# Tuning an antibody against a bacterial shikimate kinase

The target, bacterial shikimate kinase: MEQQAFSLAEQAAAAAEFLRTLGNAHRLQVLCLLMAHGEMSVGQIHECTTLSQSALSQHLAKMRDEGLIAYRRDGQTLYYSVCDEKVARIVSVLKENFCPTES

The starting antibody Fv, with heavy (HC) and light (LC) chains each numbered sequentially: VH: EVQLVESGGGLVQPGGSLKLSCAASGFTSSFGFMNWVRQAPGKGLEWVARILIGRNIYDTYYADSVKDRFTISRDDSKNTAYLQMNNLKTEDTAVYYCARLYNPGGQIQLYWGQGTLVTVSS VL: QTVVTQEPSLTVSPGGTVTLTCGSSTGAVGDGYFANWVQQKPGQAPRGLIGSAGRRQSGTPARFSGSLLGGKAALTLSGVQPEDEAEYYCLLFGVYSWVFGGGTKLTVL

A model of the two together, with the target as the first chain:
């Protein structure tokens, strides 16, 4: 198998795009909720945010389509969780540096 | 129905090691976080560590007081989490509980085991 | 380091009403809405009472309610019973950690 390294410019562009997706306070808040609770339904997430249902759905769709979160189905209910390893690592670093509720 | 059972506590000297286990049963989902929480005699609850179970992502975190001495791990086939405690100090003396958030539908539930006593004394 | 502050002790008569509060040293509780309440009776393991968003866990009596009050989390017991004598911990969920308050010892006299 050939292991072709991306150029520094391509690697920076990919990282920048990933950071752009994380660069929204509402999406970071949702990711923090999921990392704190493990998995949550849309209704459970909504109860913990100030977003409207339609705004929350748009943020969830964006993160899902980009592979940051995934869901399992139980009946008619979807339970979201973080599924991207980079998200777990980066949000942890951000939380450590910015969130006053962590020690 | 749902149960968390801790084991592996005991008496050990300072600088010693112990490995705790937390066996889970009765949960309908194998996904979530398992936490270790301790309570020193006559004191309050103190969070120790957590691990994600049911997904192949590294998601382990430690309290500063135990970082680099304690290692949390899991065996998903046994529905069991472990806490390896090395270089134990007298201030690590506590009842160690495992605690889990579980989402059976409806409200998210916080479940606790009955605890296992660790005594670090010379 | 975040410190979670609770009243050290409170006393209430049977049938009375009492409110326990939970504050954070680093900001208002309610951003993120992660406050949880845990009951521990003497000689027993802790028990979850109130989850995030102020929701009662299964088996929590209706006399317990969780809310936000002036930047703090609040646990209100209405119609207190003798068996409610216990220690009550506030638990704030962070992204990767939990922070417990010092606990409130509730005495029912």
């Amino acid at each position: 198998m050939e292991q072709q390294a991306f150029s520094l410019a391509e690697q920076a562009a990919a990282a920048a795009e990933f950071l752009r997706t994380l660069g929204n306070a509402h999406r970071l808040q949702v990711l923090c909720l999921l990392m704190a609770h493990g998995e949550m339904s849309v209704g459970q997430i909504h109860e913990c945010t100030t977003l409207s249902q339609s705004a929350l759905s748009q943020h969830l769709a964006k993160m899902r389509d980009e592979g940051l979160i995934a869901y399992r189905r139980d009946g008619q209910t979807l339970y979201y969780s973080v599924c991207d390893e980079k998200v777990a690592r980066i949000v942890s670093v951000l939380k450590e540096n910015f969130c006053p509720t962590e020690s | 129905e749902v149960q968390l059972v801790e084991s592996g506590g005991g008496l050990v000297q300072p600088g010693g090691s112990l490995k705790l286990s937390c066996a889970a049963s009765g949960f309908t989902s194998s996904f979530g976080f398992m936490n270790w929480v301790r309570q020193a005699p006559g004191k309050g609850l103190e969070w120790v560590a957590r691990i994600l179970i049911g997904r192949n992502i590294y998601d382990t975190y430690y309290a500063d007081s135990v970082k680099d001495r304690f290692t949390i791990s899991r065996d998903d086939s046994k529905n069991t989490a472990y806490l390896q405690m090395n270089n134990l100090k007298t201030e690590d003396t506590a009842v160690y509980y495992c605690a889990r958030l579980y989402n059976p539908g409806g409200q998210i539930q916080l479940y606790w085991g009955q605890g296992t006593l660790v005594t670090v004394s010379s | 380091q975040t410190v979670v502050t609770q009243e050290p002790s409170l006393t209430v008569s049977p049938g009375g009403t009492v409110t326990l509060t939970c504050g954070s040293s680093t900001g208002a509780v309610g951003d993120g809405y992660f406050a949880n309440w845990v009951q521990q009776k003497p000689g027993q393991a802790p028990r979850g009472l109130i989850g995030s968003a102020g929701r009662r866990q299964s088996g929590t009596p209706a006399r317990f309610s969780g809310s936000l009050l002036g930047g703090k989390a609040a646990l209100t017991l209405s119609g207190v019973q003798p068996e409610d004598e216990a220690e009550y911990y506030c638990l704030l969920f962070g992204v990767y950690s939990w922070v417990f308050g010092g606990g409130t010892k509730l005495t029912v006299l």

Every structure and binding effect here is inferred by computation, not observed in an experiment.

## The heavy-chain loops and their light-chain partners

What do HC I57Y and HC Y58V do to the starting design, our first incumbent? HC Ile57 rests against target Cys83 and Glu85, while HC Tyr58 only grazes Glu85.

Result: The variant comes out far behind in the prediction. It cannot be placed reliably on the target, so its contacts are unknown. Tyrosine may be too bulky for the isoleucine's space, though either mutation could be responsible.

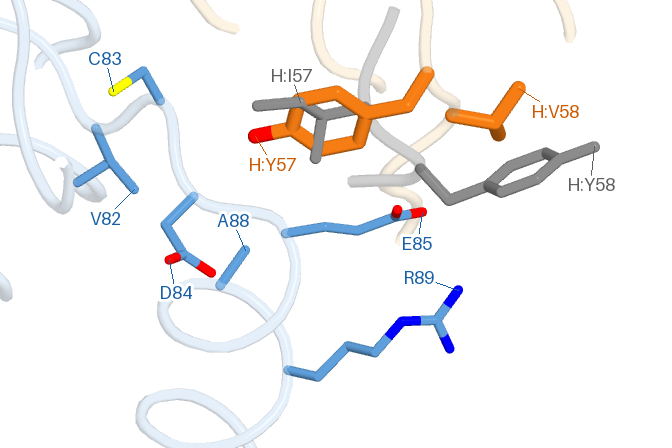
HC I57Y and Y58V on the earlier pose near target Cys83 and Glu85, with old side chains gray, new ones orange and target residues blue. These views use one predicted model apiece and draw its polar contacts as dashes; the text counts only contacts that most of the models share.

How about HC R50K with LC Y33R? HC Arg50 hydrogen-bonds to the backbone of target Met35, and LC Tyr33 has no consistent contact.

Result: This pair lands far behind in the prediction, without a dependable pose. Lysine keeps the charge but may lack the reach and geometry for arginine's backbone bond.

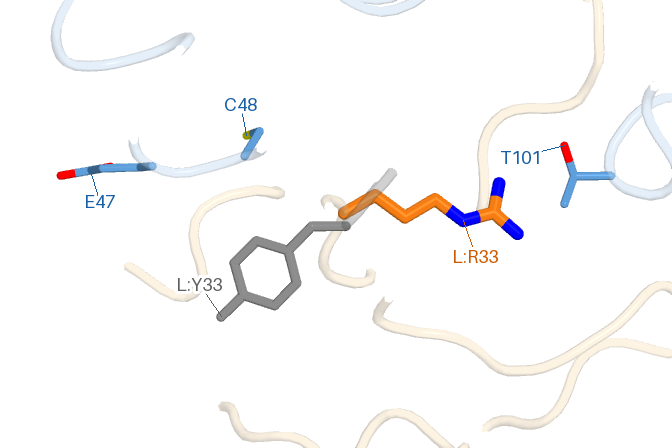
LC Y33R overlaid on the earlier pose, with target Glu47, Cys48 and Thr101.

What follows from HC N103S and LC R55K? HC Asn103 hydrogen-bonds to target Gln44 and the Glu39 backbone and leans on Tyr79. LC Arg55 forms a salt bridge with target Glu47.

Result: The prediction puts the variant behind, and its placement is uncertain. Both replacements are shorter, so they may fall short of their polar partners.

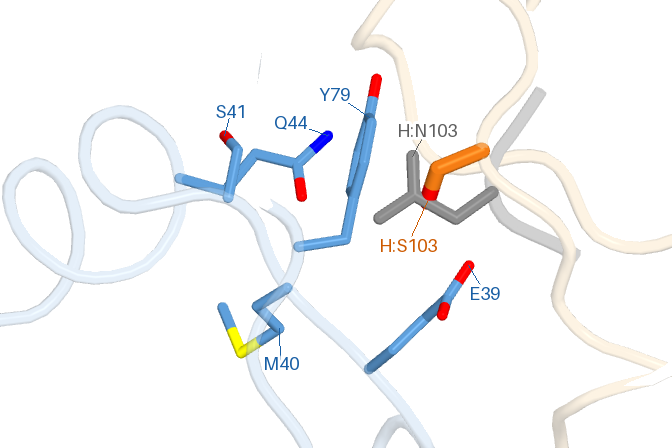
HC N103S beside target Glu39, Gln44 and Tyr79.

What if HC F31Y is paired with HC R55E? HC Phe31 lies against target Gly38, Glu39 and Ser81. HC Arg55 hydrogen-bonds to that same serine and touches target Cys83.

Result: It comes out far behind in the prediction, with no trustworthy structure. The charge reversal is a plausible cause, since this part of the target already carries acidic Asp84 and Glu85.

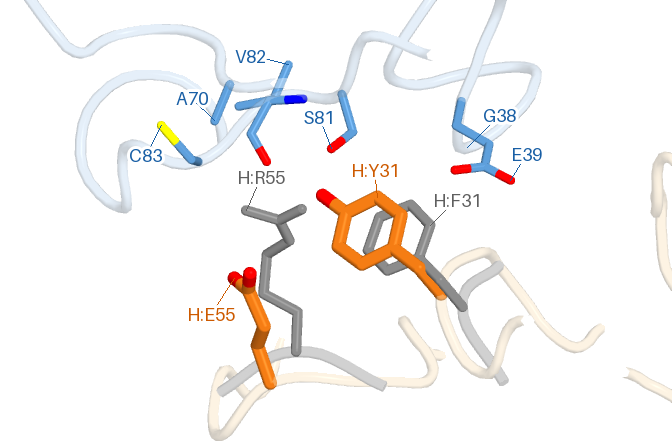
HC F31Y and R55E on the earlier pose, near target Glu39, Ser81 and Cys83.

How do HC N103Y and LC S97Y fare? HC Asn103 holds its bonds to target Glu39 and Gln44, whereas LC Ser97 just brushes target Ser103.

Result: The tyrosine pair falls far behind in the prediction, and no clear binding mode emerges. A large ring probably cannot reproduce the short-range bonds of HC Asn103.

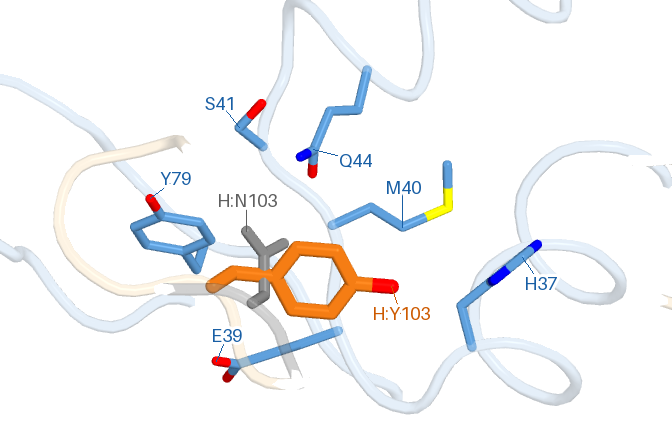
HC N103Y among target His37, Glu39, Gln44 and Tyr79.

What is the effect of LC R55H with LC V95D? LC Arg55 pairs with target Glu47, and LC Val95 nestles against target Cys32, Met35 and Lys95.

Result: The variant is far behind in the prediction, its pose unresolved. Histidine is a poor salt-bridge partner, and aspartate would bring charge to a largely nonpolar patch, so both may contribute.

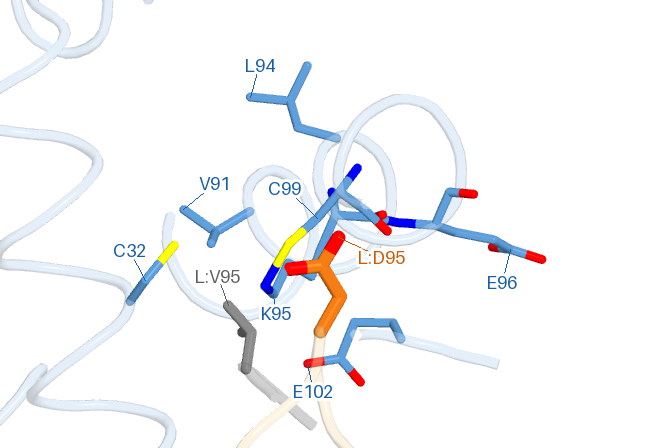
LC V95D overlaid on the earlier pose, near target Cys32, Val91 and Lys95.

## CDR-H1 and the light-chain loops

What happens with HC S29G and LC Y96N? HC Ser29 skims target Glu39 and Arg72, while LC Tyr96 sits against target Ser92 and Glu96.

Result: The variant comes out about level in the prediction, and the starting design stays. LC Asn96 hydrogen-bonds to target Ser92, and HC Gly29 still skims Arg72. The new bond may offset losses elsewhere, including the bond from HC Arg50 to target Met35.

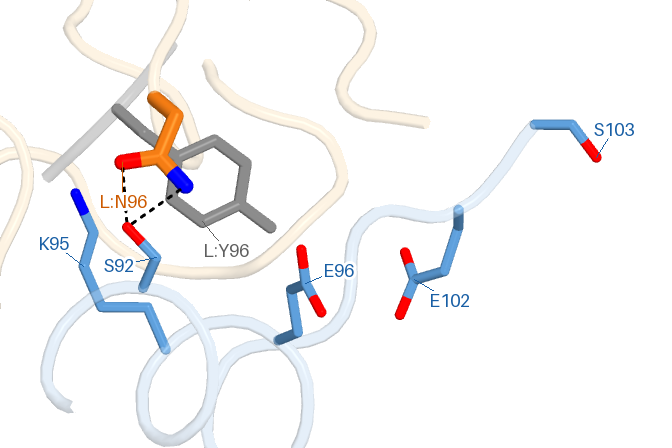
LC Y96N with target Ser92, Lys95 and Glu96.

Where do HC F31V and LC A53M lead? HC Phe31 covers target Gly38, Glu39 and Ser81, and LC Ala53 touches target Glu47.

Result: This variant comes out far ahead in the prediction and becomes the incumbent. HC Val31 stays against target Glu39 and Ser81, and its backbone now hydrogen-bonds to Glu39. LC Met53 reaches target Gln44 and Cys48. Elsewhere, HC Arg55 gains a bond to the target's Ala70 backbone. The smaller valine may let its loop settle closer while methionine fills space that alanine left open, but their shares cannot be separated.

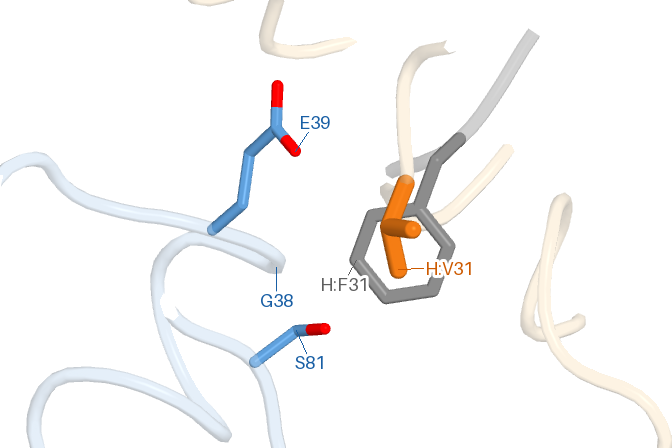
HC F31V beside target Gly38, Glu39 and Ser81.

What do HC S29W and LC G27Y make of this new background? The HC Ser29 backbone now hydrogen-bonds to target Arg72, and LC Gly27 lightly touches target Glu102.

Result: They come out behind in the prediction. Neither ring finds a steady partner, and backbone bonds from HC Asn103 to target Arg72 and from HC Tyr58 to target Glu85 disappear. Bulk at the rim may shift the antibody without adding useful contact.

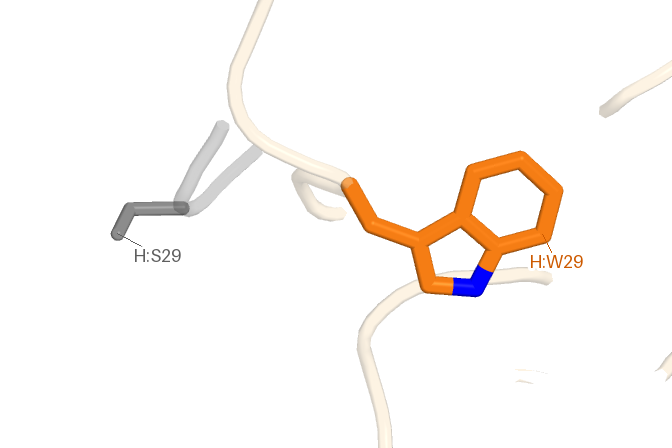
HC S29W with the old binder laid onto the new pose and no target residue near enough to draw.

What about HC F33N with LC F93I? HC Phe33 presses on target Met35 and Gly38, and LC Phe93 on target Ala36 and His37.

Result: The pair comes out ahead in the prediction, and both mutations join the incumbent. HC Asn33 hydrogen-bonds to the backbone of target Met35 and Ala36, while LC Ile93 keeps the Ala36 contact. HC Ile57 also spreads onto target Val82 and Asp84. The end of a helix exposes backbone carbonyls that suit an amide, though reduced bulk at either site could also explain the gain.

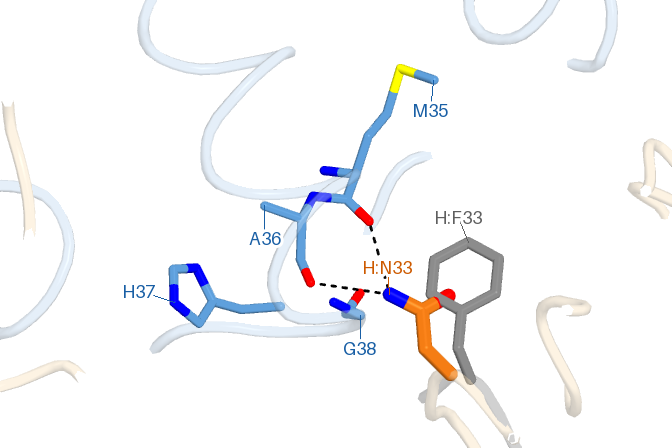
HC F33N next to target Met35, Ala36, His37 and Gly38.

How does HC N33Y combine with LC Y96F? HC Asn33 makes the backbone bonds just described, and LC Tyr96 now rests on target Lys95.

Result: The prediction has them roughly even with the incumbent, which is kept. HC Tyr33 trades those bonds for packing against target Met35 and Gly38, and LC Phe96 meets target Met35, Val91, Ser92 and Lys95. Broader nonpolar contact may balance the lost polar bonds.

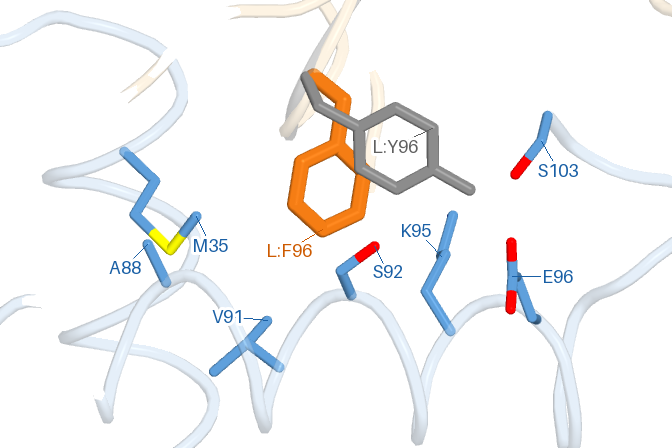
LC Y96F among target Met35, Val91, Ser92 and Lys95.

## CDR-H2, CDR-H3 and CDR-L3

What comes of HC R55V and LC Y96P? HC Arg55 bonds to target Ser81 and lies along Cys83, while LC Tyr96 contacts target Lys95.

Result: The variant drops far behind in the prediction, with no reliable pose to inspect. Valine's side chain cannot hydrogen-bond, and proline may distort its loop, so either could be at fault.

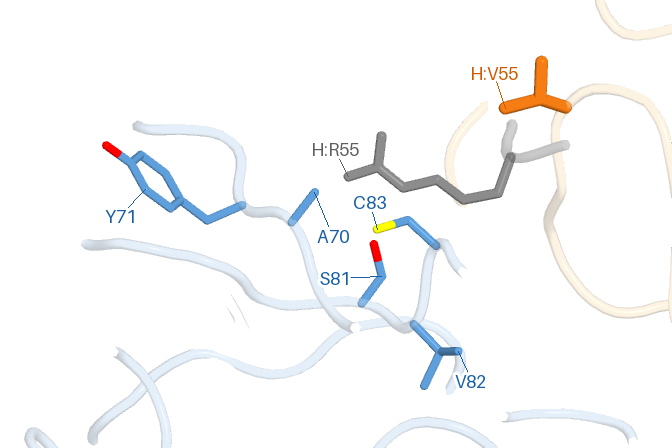
HC R55V on the earlier pose, near target Ala70, Ser81 and Cys83.

How does the interface respond to HC N103P and LC S97G? HC Asn103 hydrogen-bonds to target Gln44, the Glu39 backbone and, through its own backbone, Arg72. It also touches target Tyr79. LC Ser97 has no lasting contact.

Result: This one comes out behind in the prediction. HC Pro103 fits against target Glu39, Met40 and Tyr79, and its backbone bonds to Gln44, but the bonds to Glu39 and Arg72 are gone. Packing seems an incomplete substitute, although glycine could also loosen the light-chain loop.

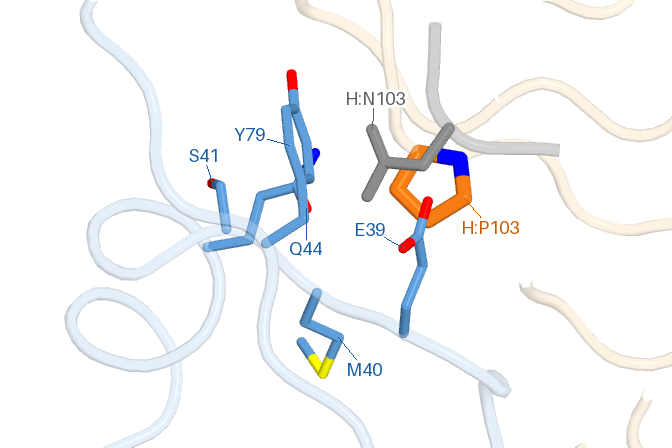
HC N103P with target Glu39, Met40, Gln44 and Tyr79.

What changes with HC R55F and LC S97H? HC Arg55 engages target Ser81 and Cys83, whereas LC Ser97 lacks a regular partner.

Result: In the prediction, the variant ends up behind. HC Phe55 only grazes target Val82 and Cys83, and LC His97 makes no steady contact. Losing the bond to target Ser81 is a likely cost, consistent with the glutamate and valine variants at HC position 55.

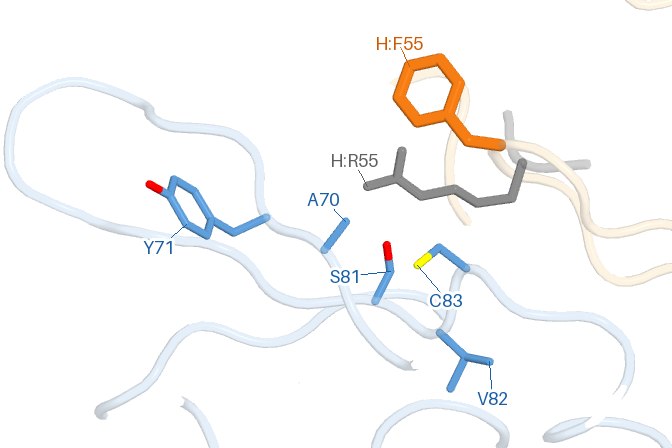
HC R55F beside target Ser81, Val82 and Cys83.

What do the neighboring mutations LC V95A and LC Y96R do? LC Val95 touches target Cys32, Met35 and Lys95, and LC Tyr96 shares the Lys95 contact.

Result: Together they come out behind in the prediction. LC Ala95 retains target Cys32 and Met35, LC Arg96 hydrogen-bonds to target Ser92, and both backbones bond to target Glu102. However, neither rests on Lys95, and HC Tyr61 loses its bond to Ser92. The new polar contacts apparently do not repay those they displace.

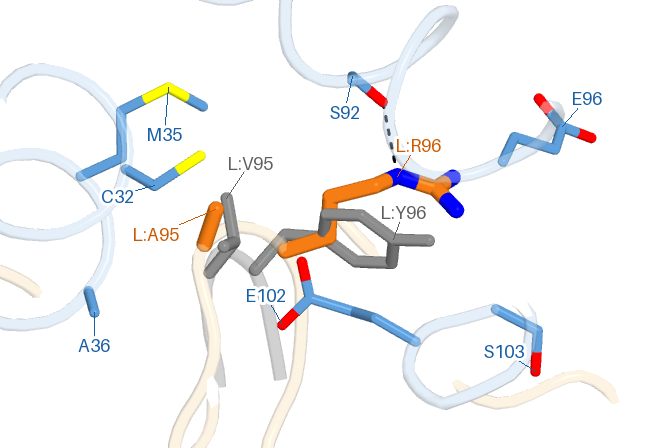
LC V95A and Y96R with target Cys32, Met35, Ser92 and Glu102.

## Around target Ala36, His37 and Gln44

Where do HC I108Q and LC G94Y leave the design? HC Ile108 lies against target His37 and Gln44, and LC Gly94 just reaches target Ala36.

Result: They leave it far behind in the prediction. HC Gln108 scarcely meets His37 and Gln44, and LC Tyr94 does no more than brush Ala36. Although hydrogen bonds appear elsewhere, LC Ser52 loses its packing against target His37, as does LC Met53 against Gln44. This suggests that a snug fit over that patch matters.

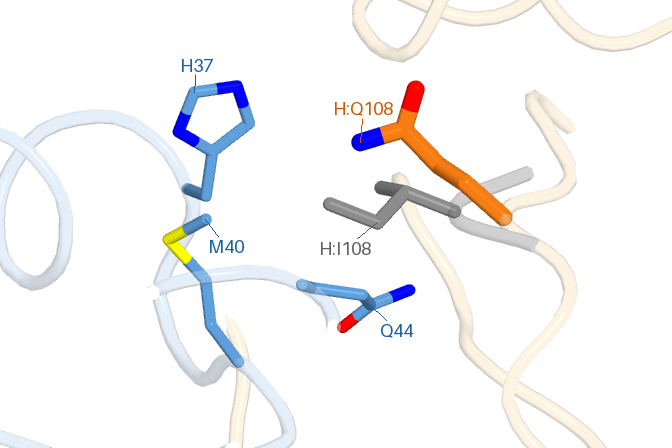
HC I108Q near target His37, Met40 and Gln44.

What if HC N103L accompanies LC M53H? HC Asn103 bonds to target Glu39, Gln44 and Arg72, while LC Met53 spans target Gln44, Glu47 and Cys48.

Result: The prediction places this variant far behind. HC Leu103 contacts target Glu39, Met40, Gln44 and Tyr79 without hydrogen bonds, and LC His53 keeps only Cys48. Leucine resembles asparagine in shape but lacks its polarity, and histidine lacks methionine's flexibility, so both losses may count.

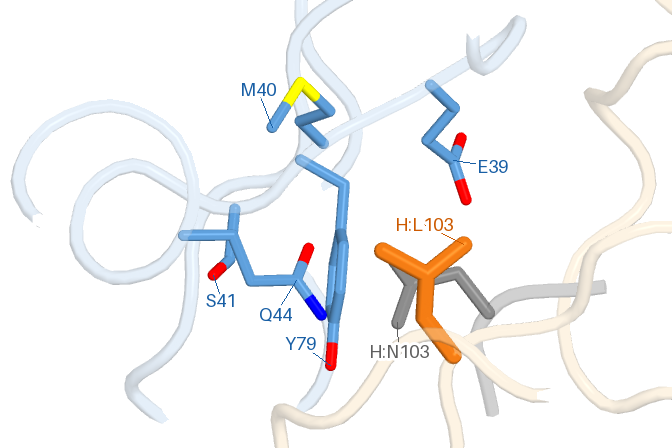
HC N103L among target Glu39, Met40, Gln44 and Tyr79.

How do HC N33T and LC S97N compare with the incumbent? HC Asn33 bonds to the backbone of target Met35 and Ala36, and LC Ser97 has no stable contact.

Result: The variant comes out about level in the prediction and is not carried forward. HC Thr33 only skims target Met35, Ala36 and Gly38, and LC Asn97 finds no steady partner. The asparagine's bonds therefore look dispensable, and the earlier gain may owe more to removing phenylalanine from HC position 33 or LC position 93.

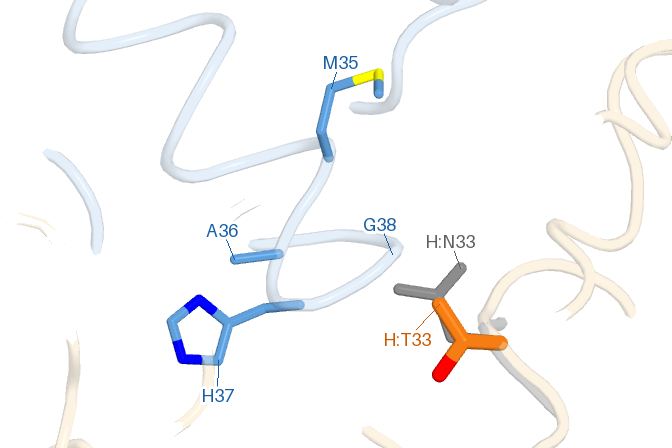
HC N33T beside target Met35, Ala36 and Gly38.

## The whole interface

The best design carries HC F31V, HC F33N, LC A53M and LC F93I. It comes out far ahead of the start in the prediction, with a confidently modelled interface.

Its sequence: VH: EVQLVESGGGLVQPGGSLKLSCAASGFTSSVGNMNWVRQAPGKGLEWVARILIGRNIYDTYYADSVKDRFTISRDDSKNTAYLQMNNLKTEDTAVYYCARLYNPGGQIQLYWGQGTLVTVSS VL: QTVVTQEPSLTVSPGGTVTLTCGSSTGAVGDGYFANWVQQKPGQAPRGLIGSMGRRQSGTPARFSGSLLGGKAALTLSGVQPEDEAEYYCLLIGVYSWVFGGGTKLTVL

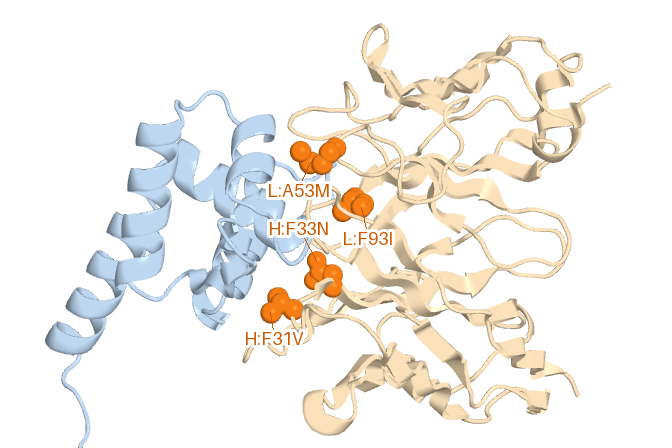
The whole final complex, with the target pale blue, the binder pale orange and side chains that differ from the start as orange spheres.

Because the mutations come in pairs, preferences at single positions remain inferences. Around target His37, Gln44 and Cys48, the predictions favor nonpolar side chains such as HC Ile108 and the long, flexible LC Met53. They favor compact residues along target Met35 to Glu39, namely HC Val31 and LC Ile93, with LC Val95 covering target Cys32 and Met35.

They also favor keeping well-placed polar groups: the small amide of HC Asn103 at target Glu39 and Gln44, HC Arg55 at target Ser81, LC Arg55 at target Glu47, and HC Arg50 at the target backbone around Ala36. HC position 33 appears more tolerant, accepting asparagine, threonine or tyrosine, and LC position 96 accepts tyrosine, phenylalanine or asparagine.

The predictions argue against replacing HC Asn103 or those arginines, putting polar or charged groups on the nonpolar contacts, and adding large rings at the rim where they have nothing to rest on.